Client: The target is an anti-sigma factor antagonist from Amycolatopsis, or possibly one domain of it: MTTDEGATRSATASVVRTEASGDSGRVLLLGEIDHGAVDQLDQAVEKLLGSGVIHLVLDFEGLNFFDSACISALIRAKTSAEEQGGTVKLANVDRYARRILDITGLLGSFTIEGEESPSARA

The starting nanobody, numbered sequentially along its chain, is: QVKLEESGGGLVQAGGSLRLSCAASGRISSIALVGWFRQTPGKERELVAAIWWGSGVAHYADSVKGRFTISRDNAKSTVYLQMNSLKPEDTAVYYCAALRPYEADLYWGPGTQVTVSS

The two are predicted to dock like this:
């Protein structure tokens, strides 16, 4: 008798994981977020905002690659949260990601968790 | 290694136009972003515009939106900044900068002077 076909694992890798408590949520960015994966980020943000979360932290720690599609999604998340009276902060922004935000003119548009300033360097 | 060379700067009357070019050479197949920055004496460099090399998506400082256009010509490995409706406040040294994927340091050109007289 055939008992099973073997475990069929989903081939889709998650590029986001979410955590929520009260009106606050954290979106963990994972792996590579480009045009092929950015919808997962948009959907995660939409789901959190639809559940009553209005204060988001977008966490870069697990993010290995991103492009203009991801940047556009960050802007959409910020706009959507602010339309509901909330906020968006970025966390664990490394030097490469910070440089992209700087060059794209978005560094001043986002609050980075920890509030460290480049001017604090000697 | 990426080398950048700006050209097209000069003196122009207010209301006029200039087109800056930034020619890239070296390891240019892996450029992520190219940006234009400007600097006046005594101030830090400020972003003017940036373009994603692959997608062509552009970003602009609020002070230049509607007046400046950044574009790229992949065949010539060149980024352009079309500056229209120039104002005396646009007077600065303009620098081209490139960012390679996974590198935090920018490659800078030597700069080109733009002077807008009234």
């Amino acid at each position: 008798m055939t008992t099973d076909e073997g475990a069929t694992r989903s081939a889709t890798a998650s590029v986001v994981r979410t955590e929520a408590s009260g009106d606050s949520g954290r979106v963990l960015l994972l792996g590579e977020i480009d045009h092929g994966a950015v919808d997962q980020l948009d959907q995660a943000v939409e789901k959190l905002l639809g559940s009553g979360v209005i204060h988001l932290v977008l966490d870069f720690e697990g993010l290995n690659f991103f492009d203009s599609a991801c940047i556009s999604a960050l802007i959409r998340a910020k706009t959507s949260a602010e339309e509901q009276g909330g906020t968006v902060k970025l966390a664990n922004v490394d030097r490469y990601a910070r440089r992209i935000l700087d060059i794209t003119g978005l560094l001043g548009s986002f609050t980075i968790e920890g509030e460290e300033s480049p001017s604090a360097r000697a | 290694q990426v080398k950048l060379e700006e050209s097209g700067g000069g003196l122009v009357q207010a209301g006029g136009s200039l087109r800056l070019s930034c020619a890239a050479s070296g390891r240019i197949s892996s450029i992520a972003l190219v940006g234009w920055f400007r600097q006046t004496p005594g101030k830090e460099r400020e972003l003017v515009a940036a373009i994603w090399w692959g997608s062509g998506v552009a970003h602009y400082a609020d002070s230049v939106k509607g007046r400046f256009t950044i574009s790229r010509d992949n065949a010539k490995s060149t980024v352009y900044l079309q500056m229209n409706s120039l104002k005396p406040e646009d007077t600065a040294v303009y620098y081209c900068a490139a960012l390679r994927p996974y590198e935090a340091d920018l490659y800078w050109g030597p700069g080109t002077q733009v002077t807008v007289s009234s």

Consultant: All the structures and binding effects here come from computer modelling, and none is measured.

Client: I wonder if you could help me understand how W52F with L106F affects recognition. In CDR2, W52 rests against the target's D67, S68, I71, I100 and T104, while L106 in CDR3 lies on target R99 and I103.

Consultant: Predicted recognition suffers. F106 keeps both partners, but F52 no longer reaches target D67 or I71, and the binder's L33 and L99 each lose a contact. The smaller ring probably covers this patch less well than tryptophan, though either mutation could contribute. We keep the starting design.

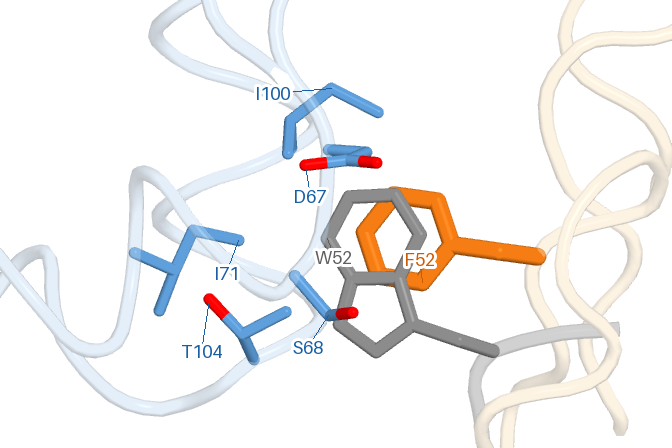
W52F beside target D67, S68, I71, I100 and T104, with the old side chain gray, the new one orange and target residues blue. Only one of the repeated predictions is pictured each time, with dashes for its possible hydrogen bonds; only those that persist from model to model count as bonds in the text.

Client: Y102 in CDR3 only grazes the target's N64, F65 and Y96. True or false: Y102G changes binding very little.

Consultant: False; predicted binding improves, and this becomes the working design. G102 just brushes target Y96, so the contacts don't explain the gain.

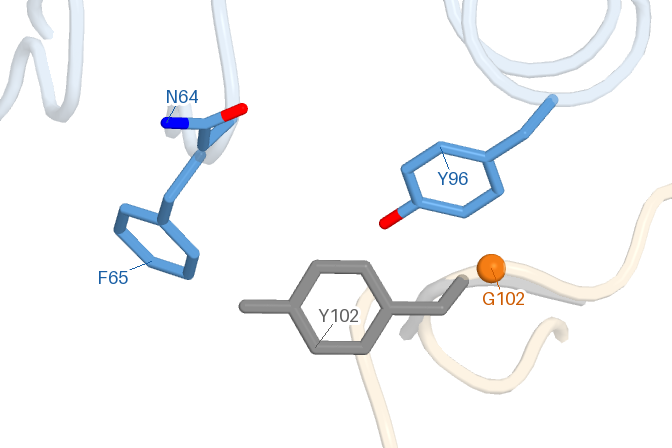
Y102G with target N64, F65 and Y96.

Client: I only have budget for variants that improve binding. Does L99H with E103T qualify? Both are in CDR3, where L99 nestles among target Y96, R99, I100 and I103, and E103 skims target Y96.

Consultant: It doesn't; predicted binding drops sharply, and the complex can't be placed reliably. A polar histidine may suit those isoleucines poorly, though E103T could share the blame.

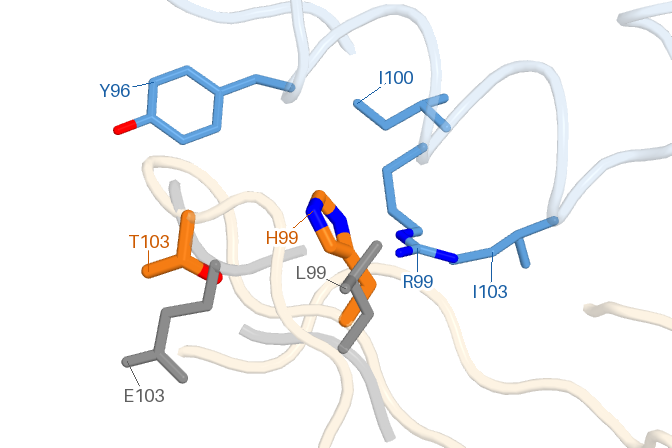
L99H and E103T with target Y96, R99, I100 and I103.

Client: Does binding survive E103D alone, given that the glutamate hardly meets target Y96?

Consultant: Yes, it is predicted to stay intact. Aspartate keeps the charge and the same faint contact, so length seems to matter little at this edge. With no gain, the working design keeps E103.

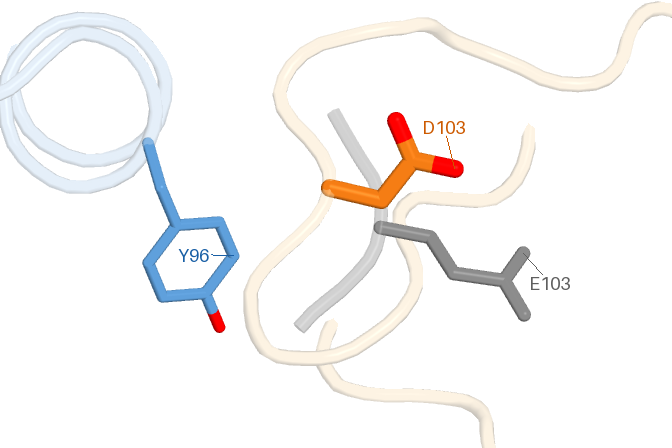
E103D with target Y96.

Client: How does L33F with L99F affect recognition? L33 in CDR1 sits on target I100 and I103, sharing them with L99.

Consultant: Predicted recognition suffers badly, with no dependable binding arrangement. Both replacements are hydrophobic, but two rigid rings may be too bulky where the leucines meet the target helix.

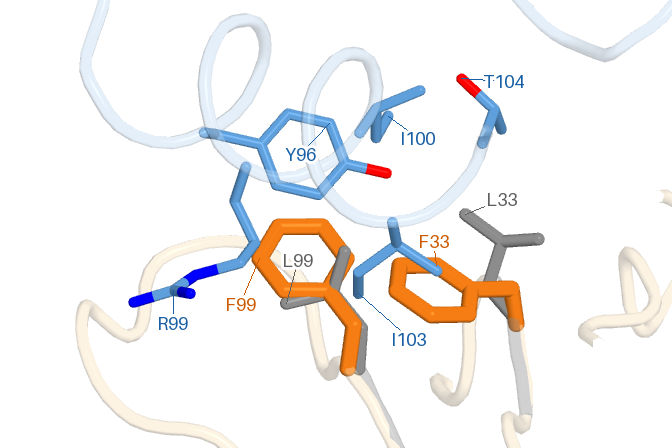
L99F and L33F, overlaid on the earlier design's pose, with target Y96, R99, I100, I103 and T104.

Client: R100 and G102 in CDR3 each make only glancing contact with target Y96. True or false: R100N with G102R changes binding very little.

Consultant: False; modelled binding deteriorates greatly, and the pose becomes uncertain. Such light contacts don't account for that. The loop's shape may change, or the relocated positive charge may sit badly near the target's arginines.

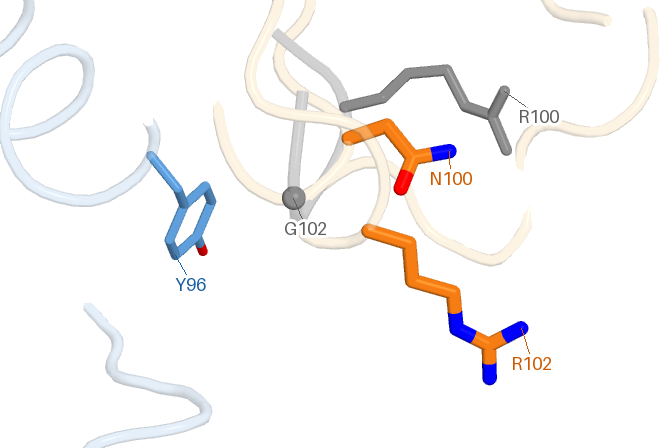
R100N and G102R with target Y96.

Client: Does the combination of L33I, L99R, E103R and L106V earn a place in my budget? L33 and L99 cover target I100 and I103, E103 grazes target Y96, and L106 leans on target R99.

Consultant: It doesn't; predicted binding falls steeply, leaving no trustworthy pose. Added positive charge near target R95 and R99 is a plausible cause, but these mutations can't be judged separately.

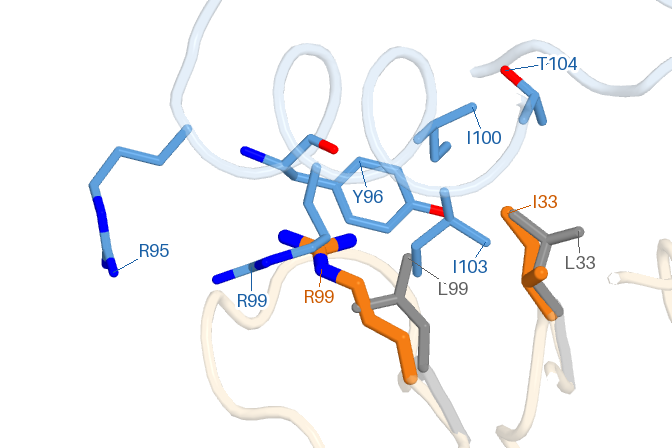
L99R and L33I, overlaid on the earlier design's pose, with target R95, Y96, R99, I100, I103 and T104.

Client: Does binding survive S55A with L99R? S55 in CDR2 hydrogen-bonds to target S68, and L99 lies along the helix carrying target I100.

Consultant: No, it is predicted to weaken greatly, and the model can't settle on a complex. Alanine has no hydroxyl for that bond, and arginine brings charge to a greasy patch. Either could be costly.

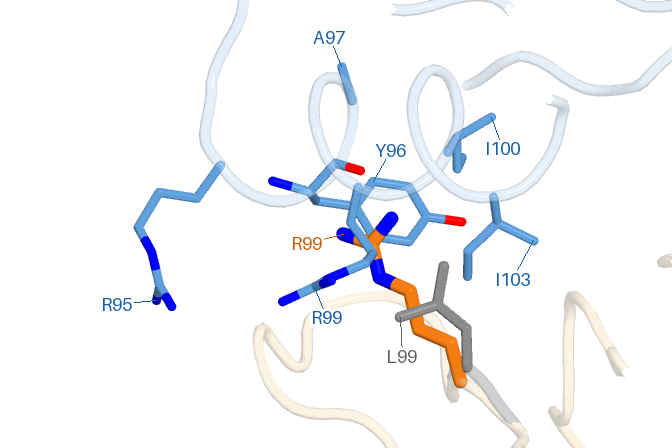
L99R, overlaid on the earlier design's pose, with target R95, Y96, A97, R99, I100 and I103.

Client: Could you help me understand the effect of S55H alone, replacing that same partner of target S68?

Consultant: Predicted recognition suffers. H55 touches target H35 and hydrogen-bonds to target D67, but the S68 bond is gone and the binder's W52 loses target I71. The larger side chain seems to gain its contacts at the expense of the surrounding fit.

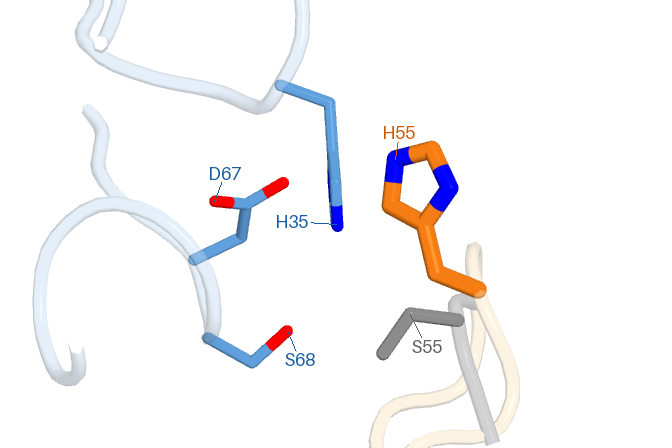
S55H with target H35, D67 and S68.

Client: True or false: L33A with L99I changes binding very little. Both leucines press on target I100 and I103, and L99 also meets target Y96 and R99.

Consultant: False; predicted binding deteriorates. A33 scarcely reaches target I103, and I99 loses it while keeping the other partners. Thinner hydrophobic cover over that isoleucine is the likely cost.

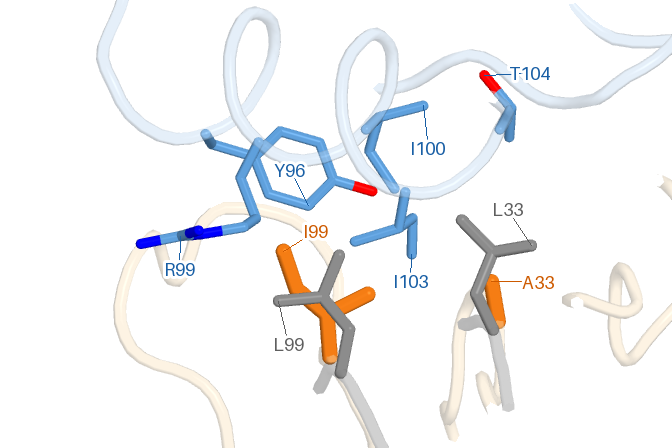
L99I and L33A with target Y96, R99, I100, I103 and T104.

Client: Is G102A worth my budget? The glycine only brushes target Y96.

Consultant: It isn't; predicted binding goes down a long way. A102 makes no consistent target contact, while the binder's P101 now rests on target Y96. The loop may have shifted, but the size of the loss is unexplained, since even tyrosine is tolerated here.

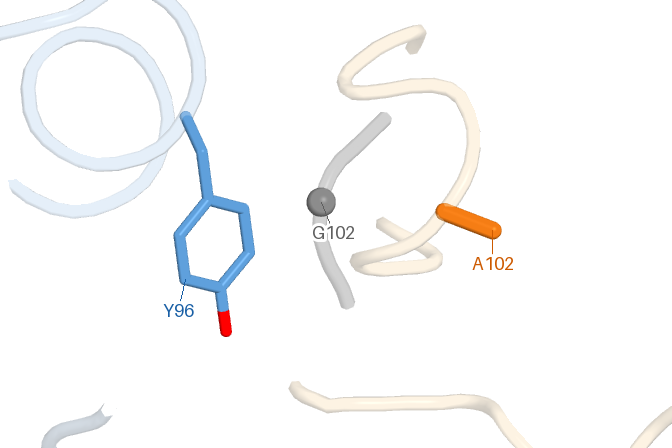
G102A with target Y96.

Client: Does binding survive L33I, E103Q, D105S and L106K together? D105 in CDR3 forms a salt bridge with target R95. L33 touches target I100 and I103, E103 skims target Y96, and L106 meets target R99.

Consultant: No, modelled binding weakens drastically, and no pose is convincing. Removing two acids and adding a lysine probably suits this arginine-bearing helix poorly, although L33I may also contribute.

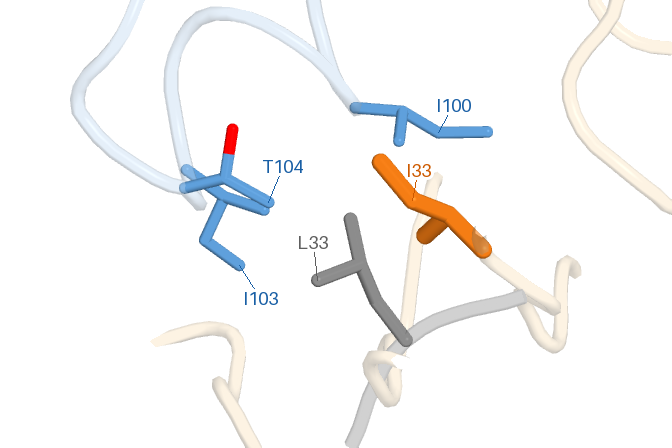
L33I with target I100, I103 and T104.

Client: What does A32L with P101N do to recognition? A32 in CDR1 and P101 in CDR3 are both at the fringe of target Y96.

Consultant: Predicted recognition improves, giving a new working design. L32 reaches target I100, while N101 lies against target F65 and hydrogen-bonds to target Y96. The binder's G102 backbone also bonds to that tyrosine, though L99 loses touch with it. Turning marginal contacts into firmer ones probably helps, but neither mutation can claim the credit alone.

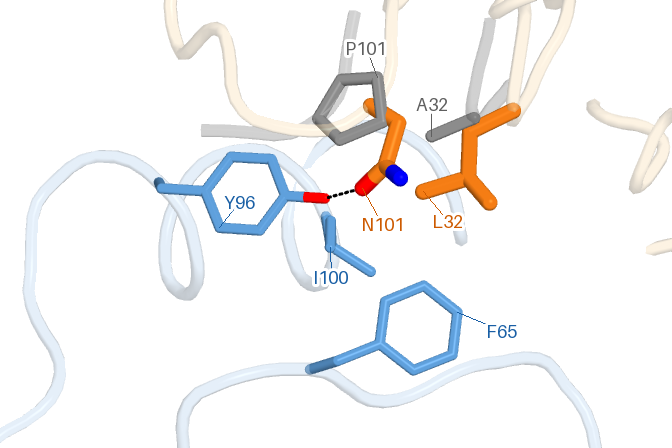
A32L and P101N with target F65, Y96 and I100.

Client: G102 now has that backbone bond to target Y96. True or false: restoring tyrosine with G102Y changes binding very little.

Consultant: True, according to the prediction. Y102 keeps the backbone bond, hydrogen-bonds to target E32 and packs against target F65, but the binder's N101 loses its bond to target Y96. These changes may cancel out, and the working design keeps glycine.

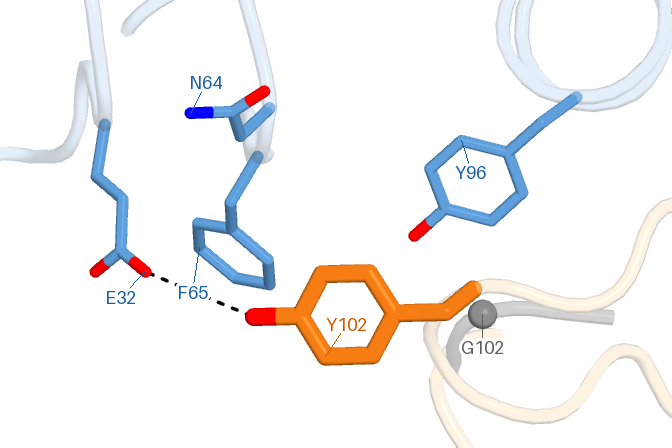
G102Y with target E32, N64, F65 and Y96.

Client: Does G35R with N101F qualify for my budget? G35 in CDR1 is just within reach of target I103, and N101 contacts target F65 and Y96.

Consultant: It doesn't; predicted binding plunges, and the placement is unreliable. Arginine may be too large and charged to fit beside the isoleucine, and phenylalanine can't make asparagine's side-chain hydrogen bond.

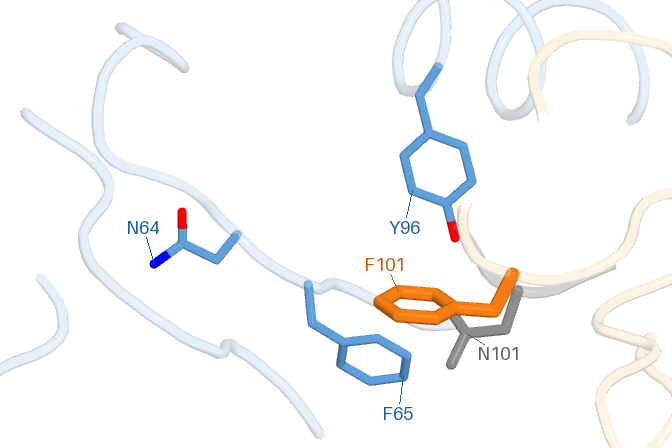
N101F, overlaid on the earlier design's pose, with target N64, F65 and Y96.

Client: Does binding survive V57K with L99R? V57 in CDR2 rests on target S68, and L99 now touches target R99 and I100.

Consultant: No, it is predicted to weaken severely, with no credible pose. Every variant carrying L99R has fared this way, which casts suspicion on the arginine, although it always comes with other mutations.

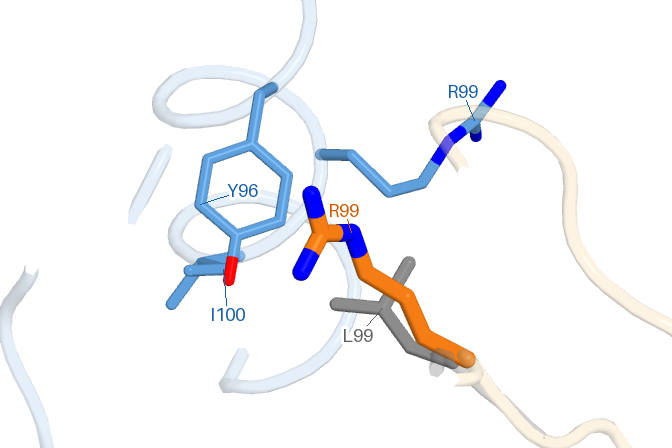
L99R, overlaid on the earlier design's pose, with target Y96, R99 and I100.

Client: Help me understand the effect of G35A, V57M, N101P and G102Y together. G35 grazes target I103, V57 meets target S68, N101 lies on target F65, and both N101 and G102 bond to target Y96.

Consultant: Predicted recognition improves, and this becomes the working design. A35 has no lasting target contact, M57 stays on target S68, and P101 keeps target F65 but gives up the hydrogen bond. Y102 bonds to target E32 and Y96 and packs against target F65. The binder's L99 and L106 also regain target I103, so better seating on the helix may explain the gain. G102Y alone made no difference, which suggests that the other mutations or the combination matter.

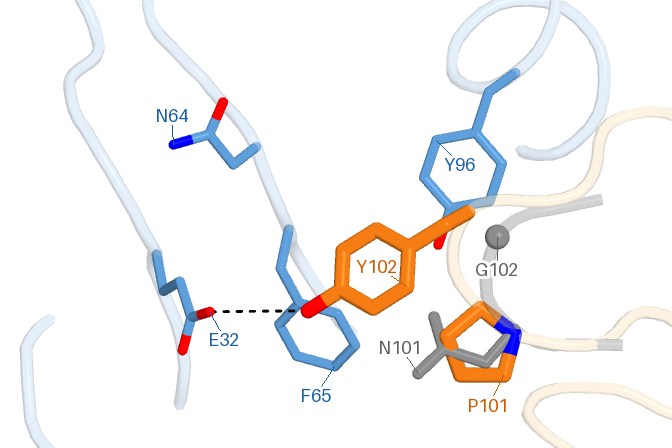
G102Y and N101P with target E32, N64, F65 and Y96.

Client: True or false: L32D, P101L, E103D and A104M together change binding very little. L32 and P101 now lie on target F65, and E103 skims target Y96. A104 in CDR3 tucks against target R95 and Y96, with a backbone bond to target R99.

Consultant: False; predicted binding deteriorates sharply, and the pose is in doubt. E103D was harmless earlier, so the others are likelier causes. Aspartate puts charge beside an aromatic ring, leucine removes proline's rigidity, and methionine may crowd alanine's spot.

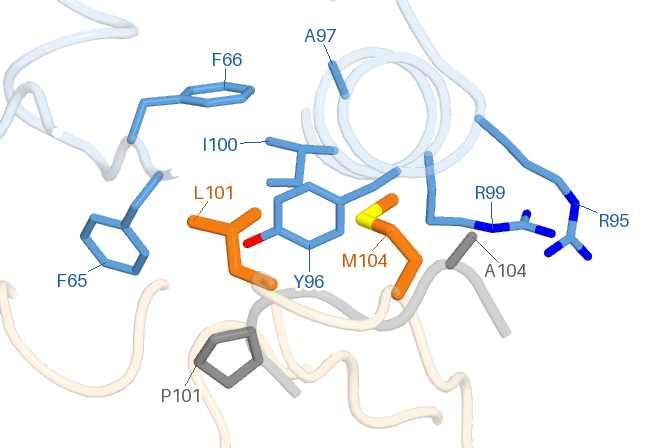
A104M and P101L, overlaid on the earlier design's pose, with target F65, F66, R95, Y96, A97, R99 and I100.

Client: Should my budget go to S55T with L106A? S55 bonds to target S68, and L106 covers target R99 and I103.

Consultant: No; predicted binding goes down heavily. T55 keeps a hydroxyl yet hardly reaches target S68, and A106 loses target I103 and only skims target R99. Giving up a hydrogen bond and hydrophobic cover together probably explains it.

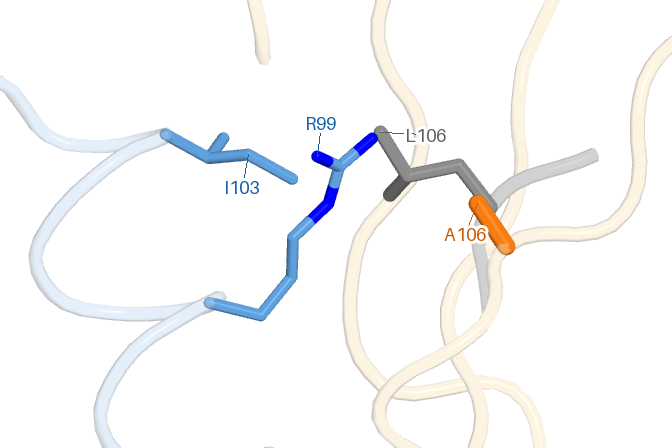
L106A with target R99 and I103.

Client: Which design comes out best overall?

Consultant: The working design, which has a confidently modelled interface and is predicted to bind far better than the start. With P101 and Y102 restored, its net mutations are A32L, G35A and V57M: QVKLEESGGGLVQAGGSLRLSCAASGRISSILLVAWFRQTPGKERELVAAIWWGSGMAHYADSVKGRFTISRDNAKSTVYLQMNSLKPEDTAVYYCAALRPYEADLYWGPGTQVTVSS

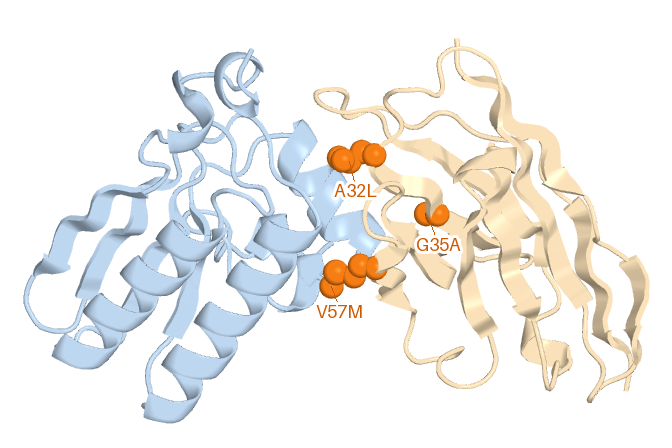
The final complex, with the target pale blue, the binder pale orange and side chains that differ from the start as orange spheres.

Client: So what does this target want from a binder?

Consultant: The predictions favor hydrophobic cover over the target's I100, I103 and T104. Leucines at binder positions 33, 99 and 106 supply much of it, helped by the framework's F37 and L47 and by H59 in CDR2. The broad ring of W52 spans from that helix to target S68 and I71, with a small serine at 55 for the hydrogen bond and methionine alongside at 57.

They also favor a small A104 against the helix and an acidic D105 paired with target R95. Around target F65, the preferred set is L32, P101 and Y102, whose tyrosine also bonds to target E32, although what works at 102 depends on its neighbours.

Avoid adding positive charge near the target's arginines, enlarging or trimming the central leucines, and replacing S55. Most of that evidence comes from combined mutations, so it is firmer for the patches than for any single residue.